# Minibinder design against a cyanobacterial ASCH domain

A tryptophan on a loop marked the site on this target, an ASCH domain-containing protein from Cyanobacteriota. The site also took in the target's N-terminal strand and a group of hydrophobic side chains from other strands. All structures and binding outcomes here were predicted by computation, not measured.

Target sequence: MMALSLHQPWATLIAQGRKRFETRSWRTGHRGELLICAAKKRPSNVQLEFFGLSREDCPLGVAVATVDLVDCSPMTDELIRQQSDEELEAGNWRSGRYAWKLENVNLFR

Starting binder, 70 residues: MKFSKEEIEIIVKIMNLLDDLGDGFMIDVDPSGDELKVVVPVYRDDDDDDDDVVEYKELEYNIDDVLNLQ

A model of the two together, with the target as the first chain:
Amino acid sequence: MMALSLHQPWATLIAQGRKRFETRSWRTGHRGELLICAAKKRPSNVQLEFFGLSREDCPLGVAVATVDLVDCSPMTDELIRQQSDEELEAGNWRSGRYAWKLENVNLFR
Amino acid sequence: MKFSKEEIEIIVKIMNLLDDLGDGFMIDVDPSGDELKVVVPVYRDDDDDDDDVVEYKELEYNIDDVLNLQ
């Protein structure tokens, strides 16, 4: 049973289907069900405004969704070029990092 | 395939107790409920949320011990 802790607003953006990739400098071998949990750190007002979110949209210290982790690929220039501006702002996209592809978002709150 | 309500509640309690680890840590709970593995990225120069992860630290806990810390 695998869970991932994320700061807001990244957890909320995943739950809303707006962030489809988690970006990390490391790869994971995990595939399948992943519980997304929001950590307790409050998002900044700048982050909330940028993504059009209220503080009520970003609960803290709770599980917000489950997803399927379906792929972990190195970031190439081609992959980065395919991403929307919102996806690029919701992660750290540069060559040498890894994109964790998330699908099948299920809400339970 | 999906998490039970009780499993989610236990995981959330654990996440909140370990909140000082920052973001990006992963938790694997054994289905029997005895063992918790926490995979923590270690950042260079102790910078939080930095992309310069130098290693991953795997920690093992007994779940009952963690829950009794609250």

At the start, the binder's first helix lay against target M1, A3, L35 and V62, its first strand paired with the target's N-terminal strand, and its P41, V53 and Y56 met target W26. Each variant was made from the template, meaning the best design so far, and its edits were carried forward only if predicted binding improved. Target residues are labelled as such below, and all others belong to the binder.

1. Logged D28A, D49K and D51R. Predicted affinity for the target worsened. In the template, D28 on the first strand hydrogen-bonded to the backbone of target M1. Loop residue D51 formed a hydrogen bond with target N92 and a salt bridge with target R97, while D49 had no steady partner. The variant could not be placed reliably on the target. A positive charge facing target R97 may have been repelled, but the edits were not tested separately.

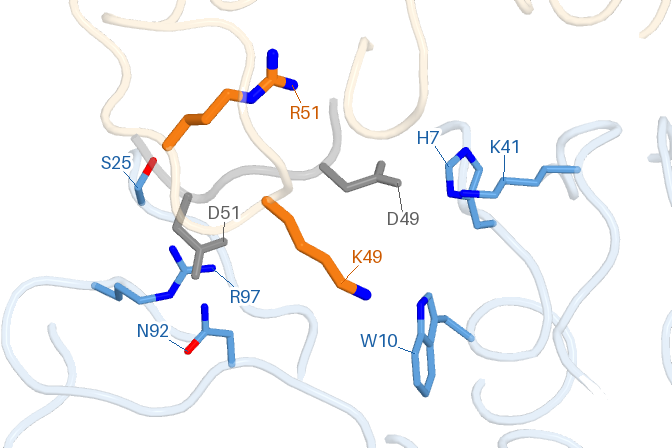
D51R and D49K near target H7, N92 and R97, with old side chains in gray, new ones in orange and target residues in blue. Dashes in these pictures mark polar contacts in a single prediction; the description keeps to bonds found in a majority of the models.

2. Given M1I and D19V, the variant was expected to fall short of the template in binding the target. The binder's M1 had only grazed target E33, whereas D19, on the first helix, had rested against target K40 and hydrogen-bonded to its backbone. A valine side chain cannot make that bond and is poorly suited to helices. With two edits and no dependable model of the complex, the cause remained uncertain.

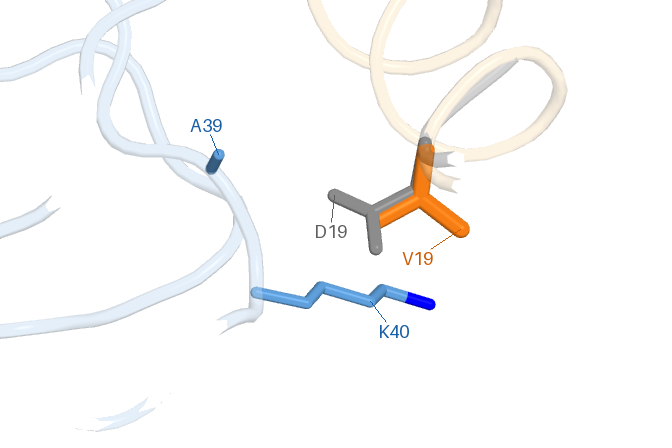
D19V beside target A39 and K40.

3. The D19E variant, modelled with the target, was seemingly a weaker binder. Its position on the target was unresolved, so no new contacts could be read. Glutamate kept the charge and added a methylene, which suggested that the short reach of aspartate mattered beside target K40.

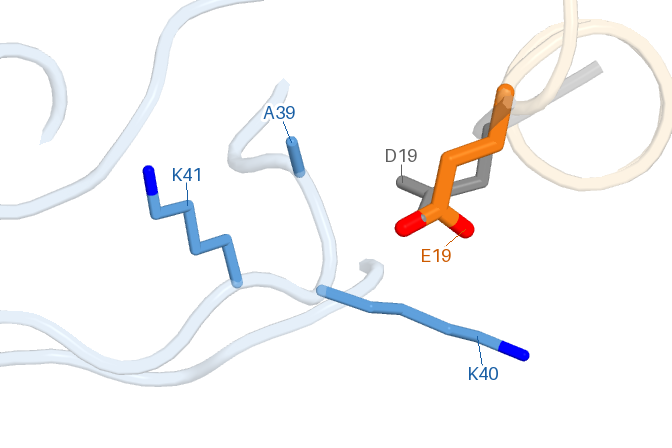
D19E with target A39, K40 and K41.

4. Logged M26R and Y56W. Computed affinity declined. M26, on the first strand, had nestled against target M2, L4 and W100, and Y56, on the third strand, against target W26. No trustworthy arrangement emerged for the variant. A long, charged arginine may have fitted badly among those nonpolar neighbours, although the bulkier ring at position 56 could also have been responsible.

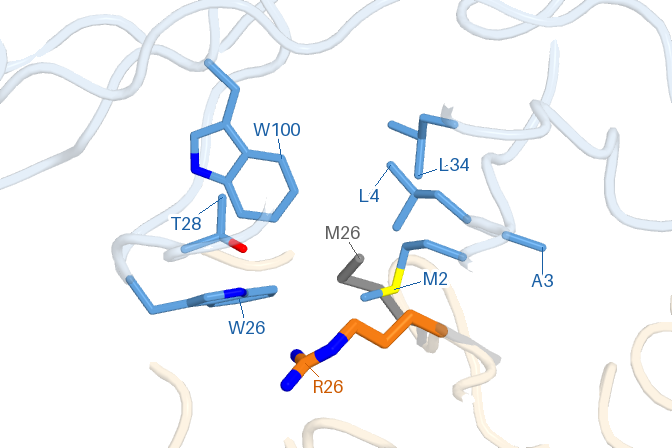
M26R among target M2, L4, W26 and W100.

5. With I27M and P31M, the variant was expected to surpass the template, and both edits were carried forward. Both lay on the first strand. M27 kept the backbone hydrogen bonding to target A3 and added packing against it, while M31 reached target M1, where proline had made no steady contact. Removing proline also frees a backbone NH and may have favored a regular strand. Either edit could have helped, and the gain came despite the loss of the D19 hydrogen bond to target K40 and the D23 salt bridge to target R24.

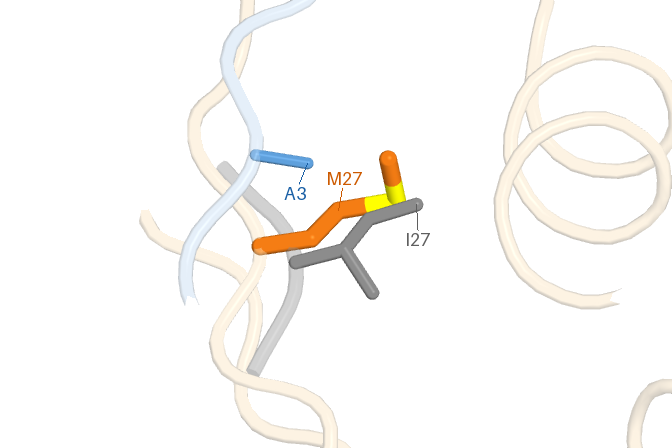
I27M next to target A3.

6. In the modelled complex, the Y56Q variant seemed to bind about as well as the template. Glutamine leaned on target W26 as tyrosine had, so an aromatic ring did not appear essential for that contact. The template kept Y56.

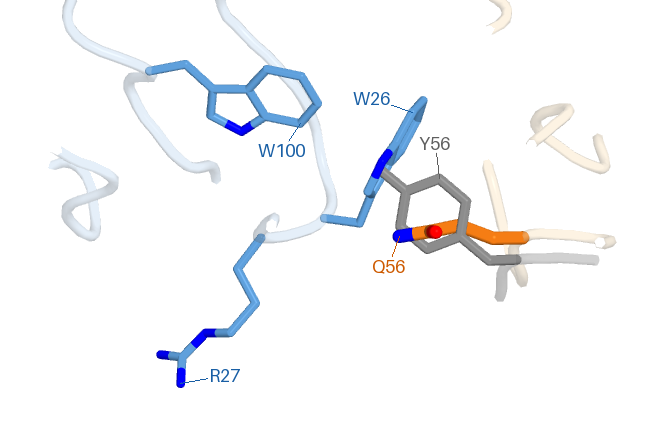
Y56Q with target W26, R27 and W100.

7. Logged F25A and D48E. Predicted affinity improved, and this variant became the template. In the loop before the first strand, A25 gave up the ring's contact with target S5 but kept the backbone hydrogen bonding. Nearby, G22 gained a hydrogen bond to target S5, and D23 gained one to the backbone of target H7. The smaller side chain may have let the loop settle more favorably. Loop position 48 had no steady contact before or after, though a contribution from D48E could not be excluded.

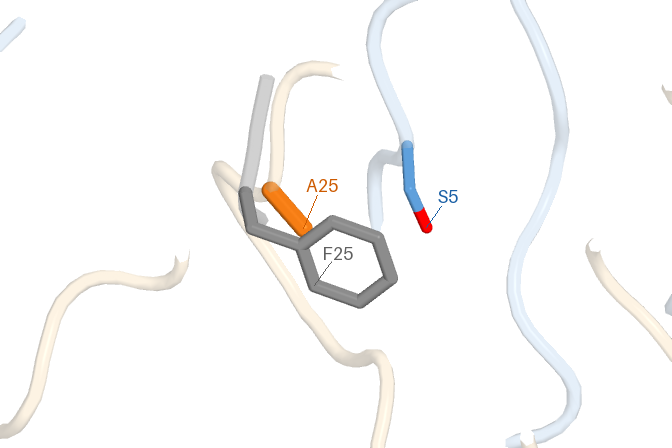
F25A beside target S5.

8. Given D23G and D28I, predicted binding fell far short of the template's. D23 had hydrogen-bonded to target H7 and formed a salt bridge with target R24, whereas glycine only brushed target H7. I28 touched target M2 as aspartate had, and Y43 lost its hydrogen bond to target R24. Shedding these polar contacts with no new ones in return was a plausible cause, but neither edit was isolated.

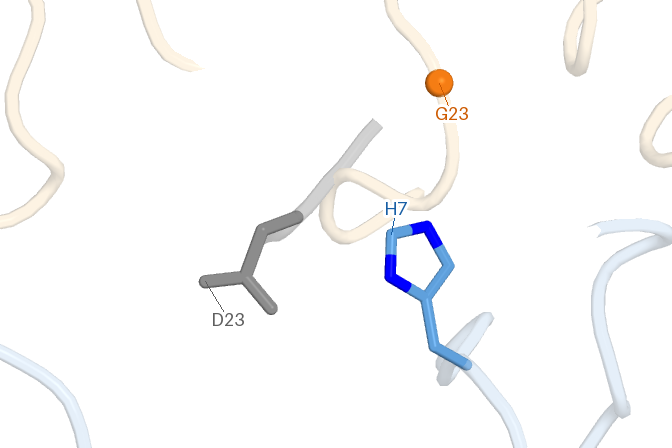
D23G near target H7, with the old binder laid onto the new pose.

9. The variant carrying E7F and G24S was modelled as a far weaker binder. E7, on the first helix, had lain against target M1, and G24 had made a backbone hydrogen bond with target S5. The prediction did not settle on a bound position. Glycine allows backbone angles that serine disfavors, so the loop may have been strained, or the large ring at position 7 may have crowded the interface.

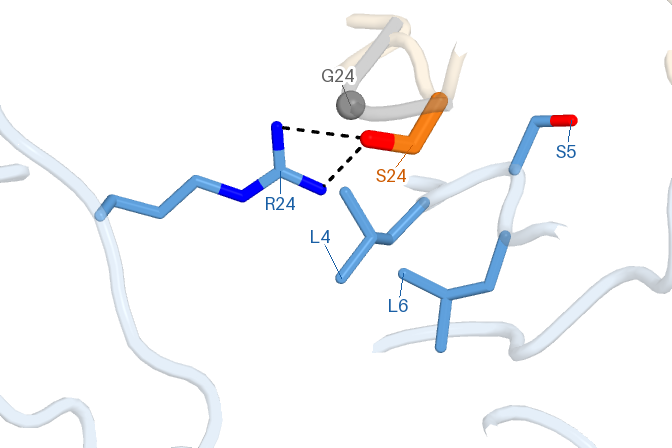
G24S with target L4, S5, L6 and R24.

10. Logged M27T. Predicted affinity worsened sharply. Threonine preserved the backbone pairing with target A3 but lost the packing against it. As this was the only edit, it suggested that pairing alone was not enough, and that a short, polar side chain could not stand in for the long, nonpolar methionine.

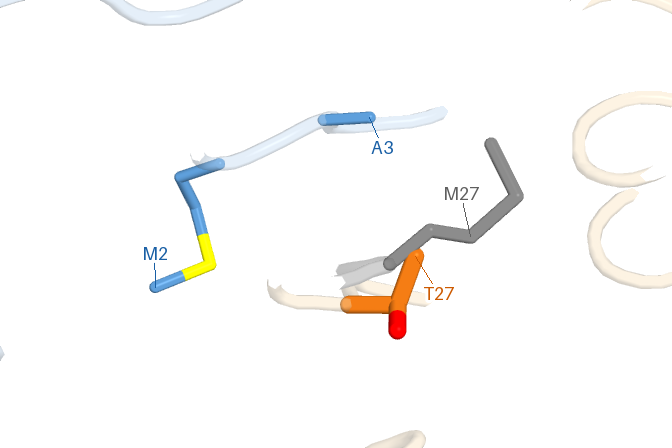
M27T beside target M2 and A3.

11. With V12I, the variant was expected to bind less well than the template. V12, on the first helix, had fitted against target V62 and A63, and isoleucine retained only target V62. New contacts elsewhere, including I11 with target A3, did not compensate. The spot seemed to have little room for an extra carbon.

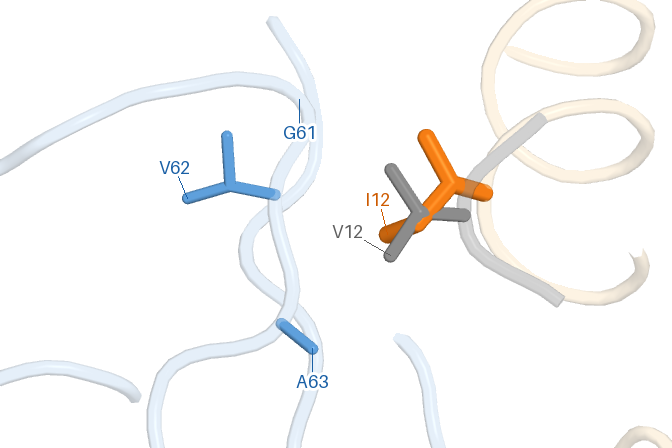
V12I with target G61, V62 and A63.

12. Modelled in complex, the variant with K2R, I11F and D23E appeared to bind far more weakly. R2 added packing with target E33, and F11, on the helix, added target A3. E23 kept the salt bridge to target R24 and still hydrogen-bonded to target H7, but no longer through either backbone, and G22 lost its bond to target S5. A disturbed loop or an oversized ring may have outweighed the added contacts.

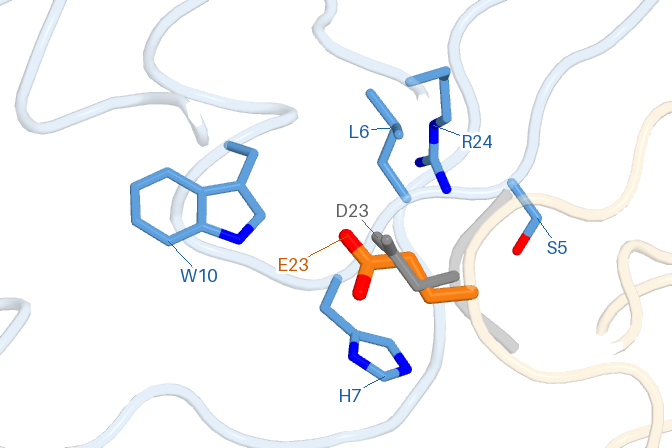
D23E among target S5, H7, W10 and R24.

13. Logged M27S. Computed affinity dropped steeply. Like threonine, serine kept the backbone pairing with target A3 and lost the packing. Further away, F3 left target L35 and T66 for target F108, and E7 parted from target M1. The two single edits at position 27 together pointed to a need for nonpolar bulk there.

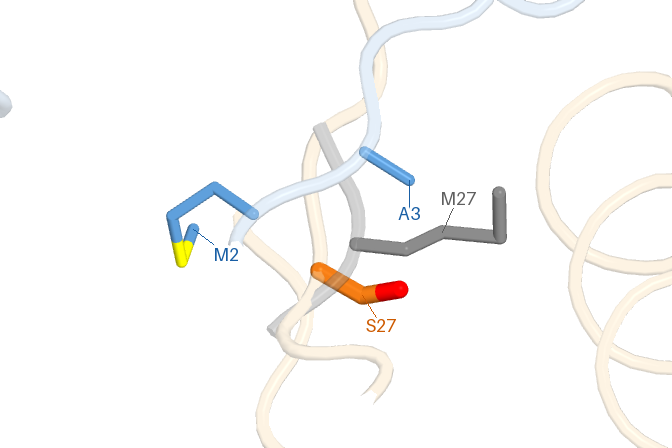
M27S beside target M2 and A3.

14. Given Y56F, the variant was expected to outdo the template in binding, and it became the new template. Phenylalanine lay against target W26 just as tyrosine had, so the contacts did not explain the gain. Since glutamine had only matched tyrosine, a wholly nonpolar side chain may have suited the tryptophan best.

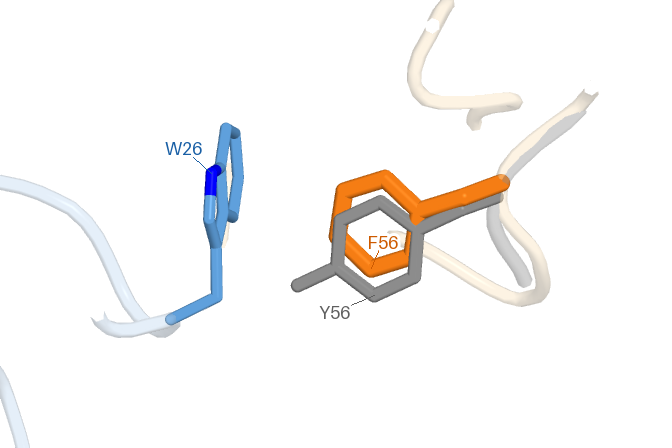
Y56F next to target W26.

15. The variant with D23G, M26N and D28T was seemingly a stronger binder in the model, and all three edits were carried forward. The binder shifted on the target. G23 made no steady contact, giving up target H7 and R24. N26 left the methionine's partners, target M2, L4 and W100, and hydrogen-bonded to target R24 and, through its backbone, to target S5. T28 stayed against target M2, while I11 and M15 gained contact with target A3. D23G had also been in the much poorer variant 8. Here N26 may have taken over the polar role of D23, though no single edit could be credited.

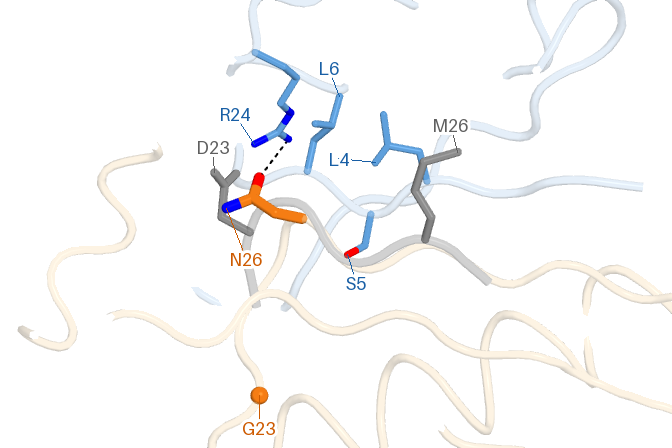
M26N and D23G with target L4, S5, L6 and R24, the old binder laid onto the new pose.

16. Logged I11V, N16D and N26Q. Predicted affinity worsened greatly. The binder shifted again, and Q26 only skimmed the target, without the bonds to target S5 and R24. On the helix, V11 exchanged target L35 for target M1, and D16 gained a salt bridge to target K40 but lost the hydrogen bond to the backbone of target G61. V12 also came away from target V62 and A63. Glutamine may have been too long for the asparagine's bonds, but the helix edits could have mattered as much.

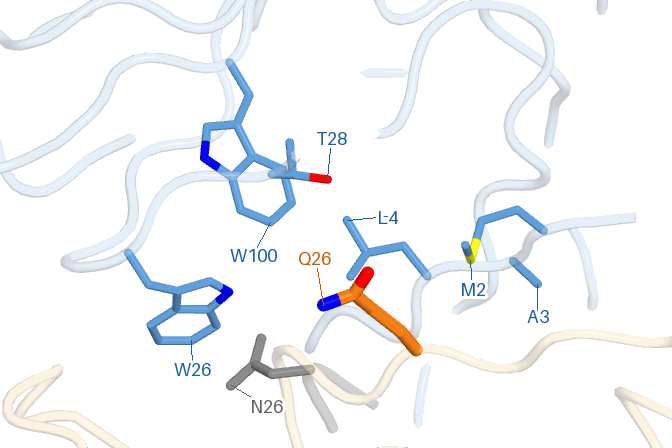
N26Q near target M2, A3, L4, W26 and T28, with the old binder laid onto the new pose.

The best design was variant 15, which carried D23G, F25A, M26N, I27M, D28T, P31M, D48E and Y56F. It was predicted to bind far better than the starting design, and its interface was modelled with confidence.

Final binder: MKFSKEEIEIIVKIMNLLDDLGGGANMTVDMSGDELKVVVPVYRDDDEDDDDVVEFKELEYNIDDVLNLQ

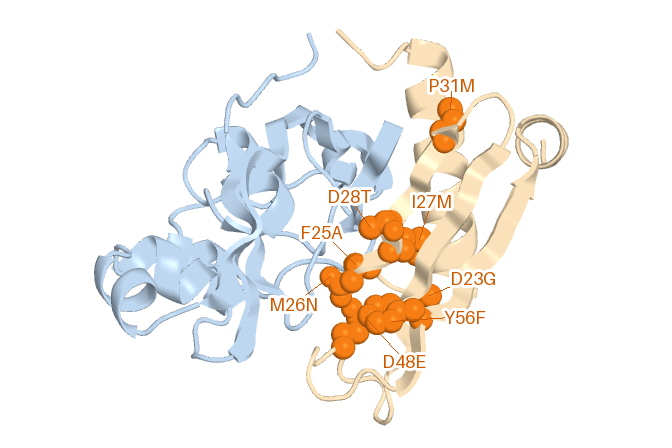
The whole final complex, with the target in pale blue, the binder in pale orange and side chains that differ from the start as orange spheres.

Overall, the predictions favored a binder strand paired with the target's N-terminal strand. In the final design, N26 and M27 bonded to the backbone of target S5, V29 to target A3 and M31 to target M1, a register two residues along from the start. Methionine was favored at position 27, as was asparagine at 26 within reach of target R24, with small residues in the preceding loop.

Beside the strand, the favored design had nonpolar F3, I8, I11, V12 and M15 covering the patch around target A3, L35, V62 and F108, and short polar N16, D19 and D20 meeting target K40. Target W26 was best served by phenylalanine at 56, accompanied by P41 and V53. Acidic D50 and D51 complemented target R24, R94 and R97.

The predictions argued against small polar residues at 27 and against lengthening V12 or D19. Less certainly, because the edits came in groups, they disfavored positive charges in the acidic loop, replacing G24, and giving up polar contact with target R24 without a substitute.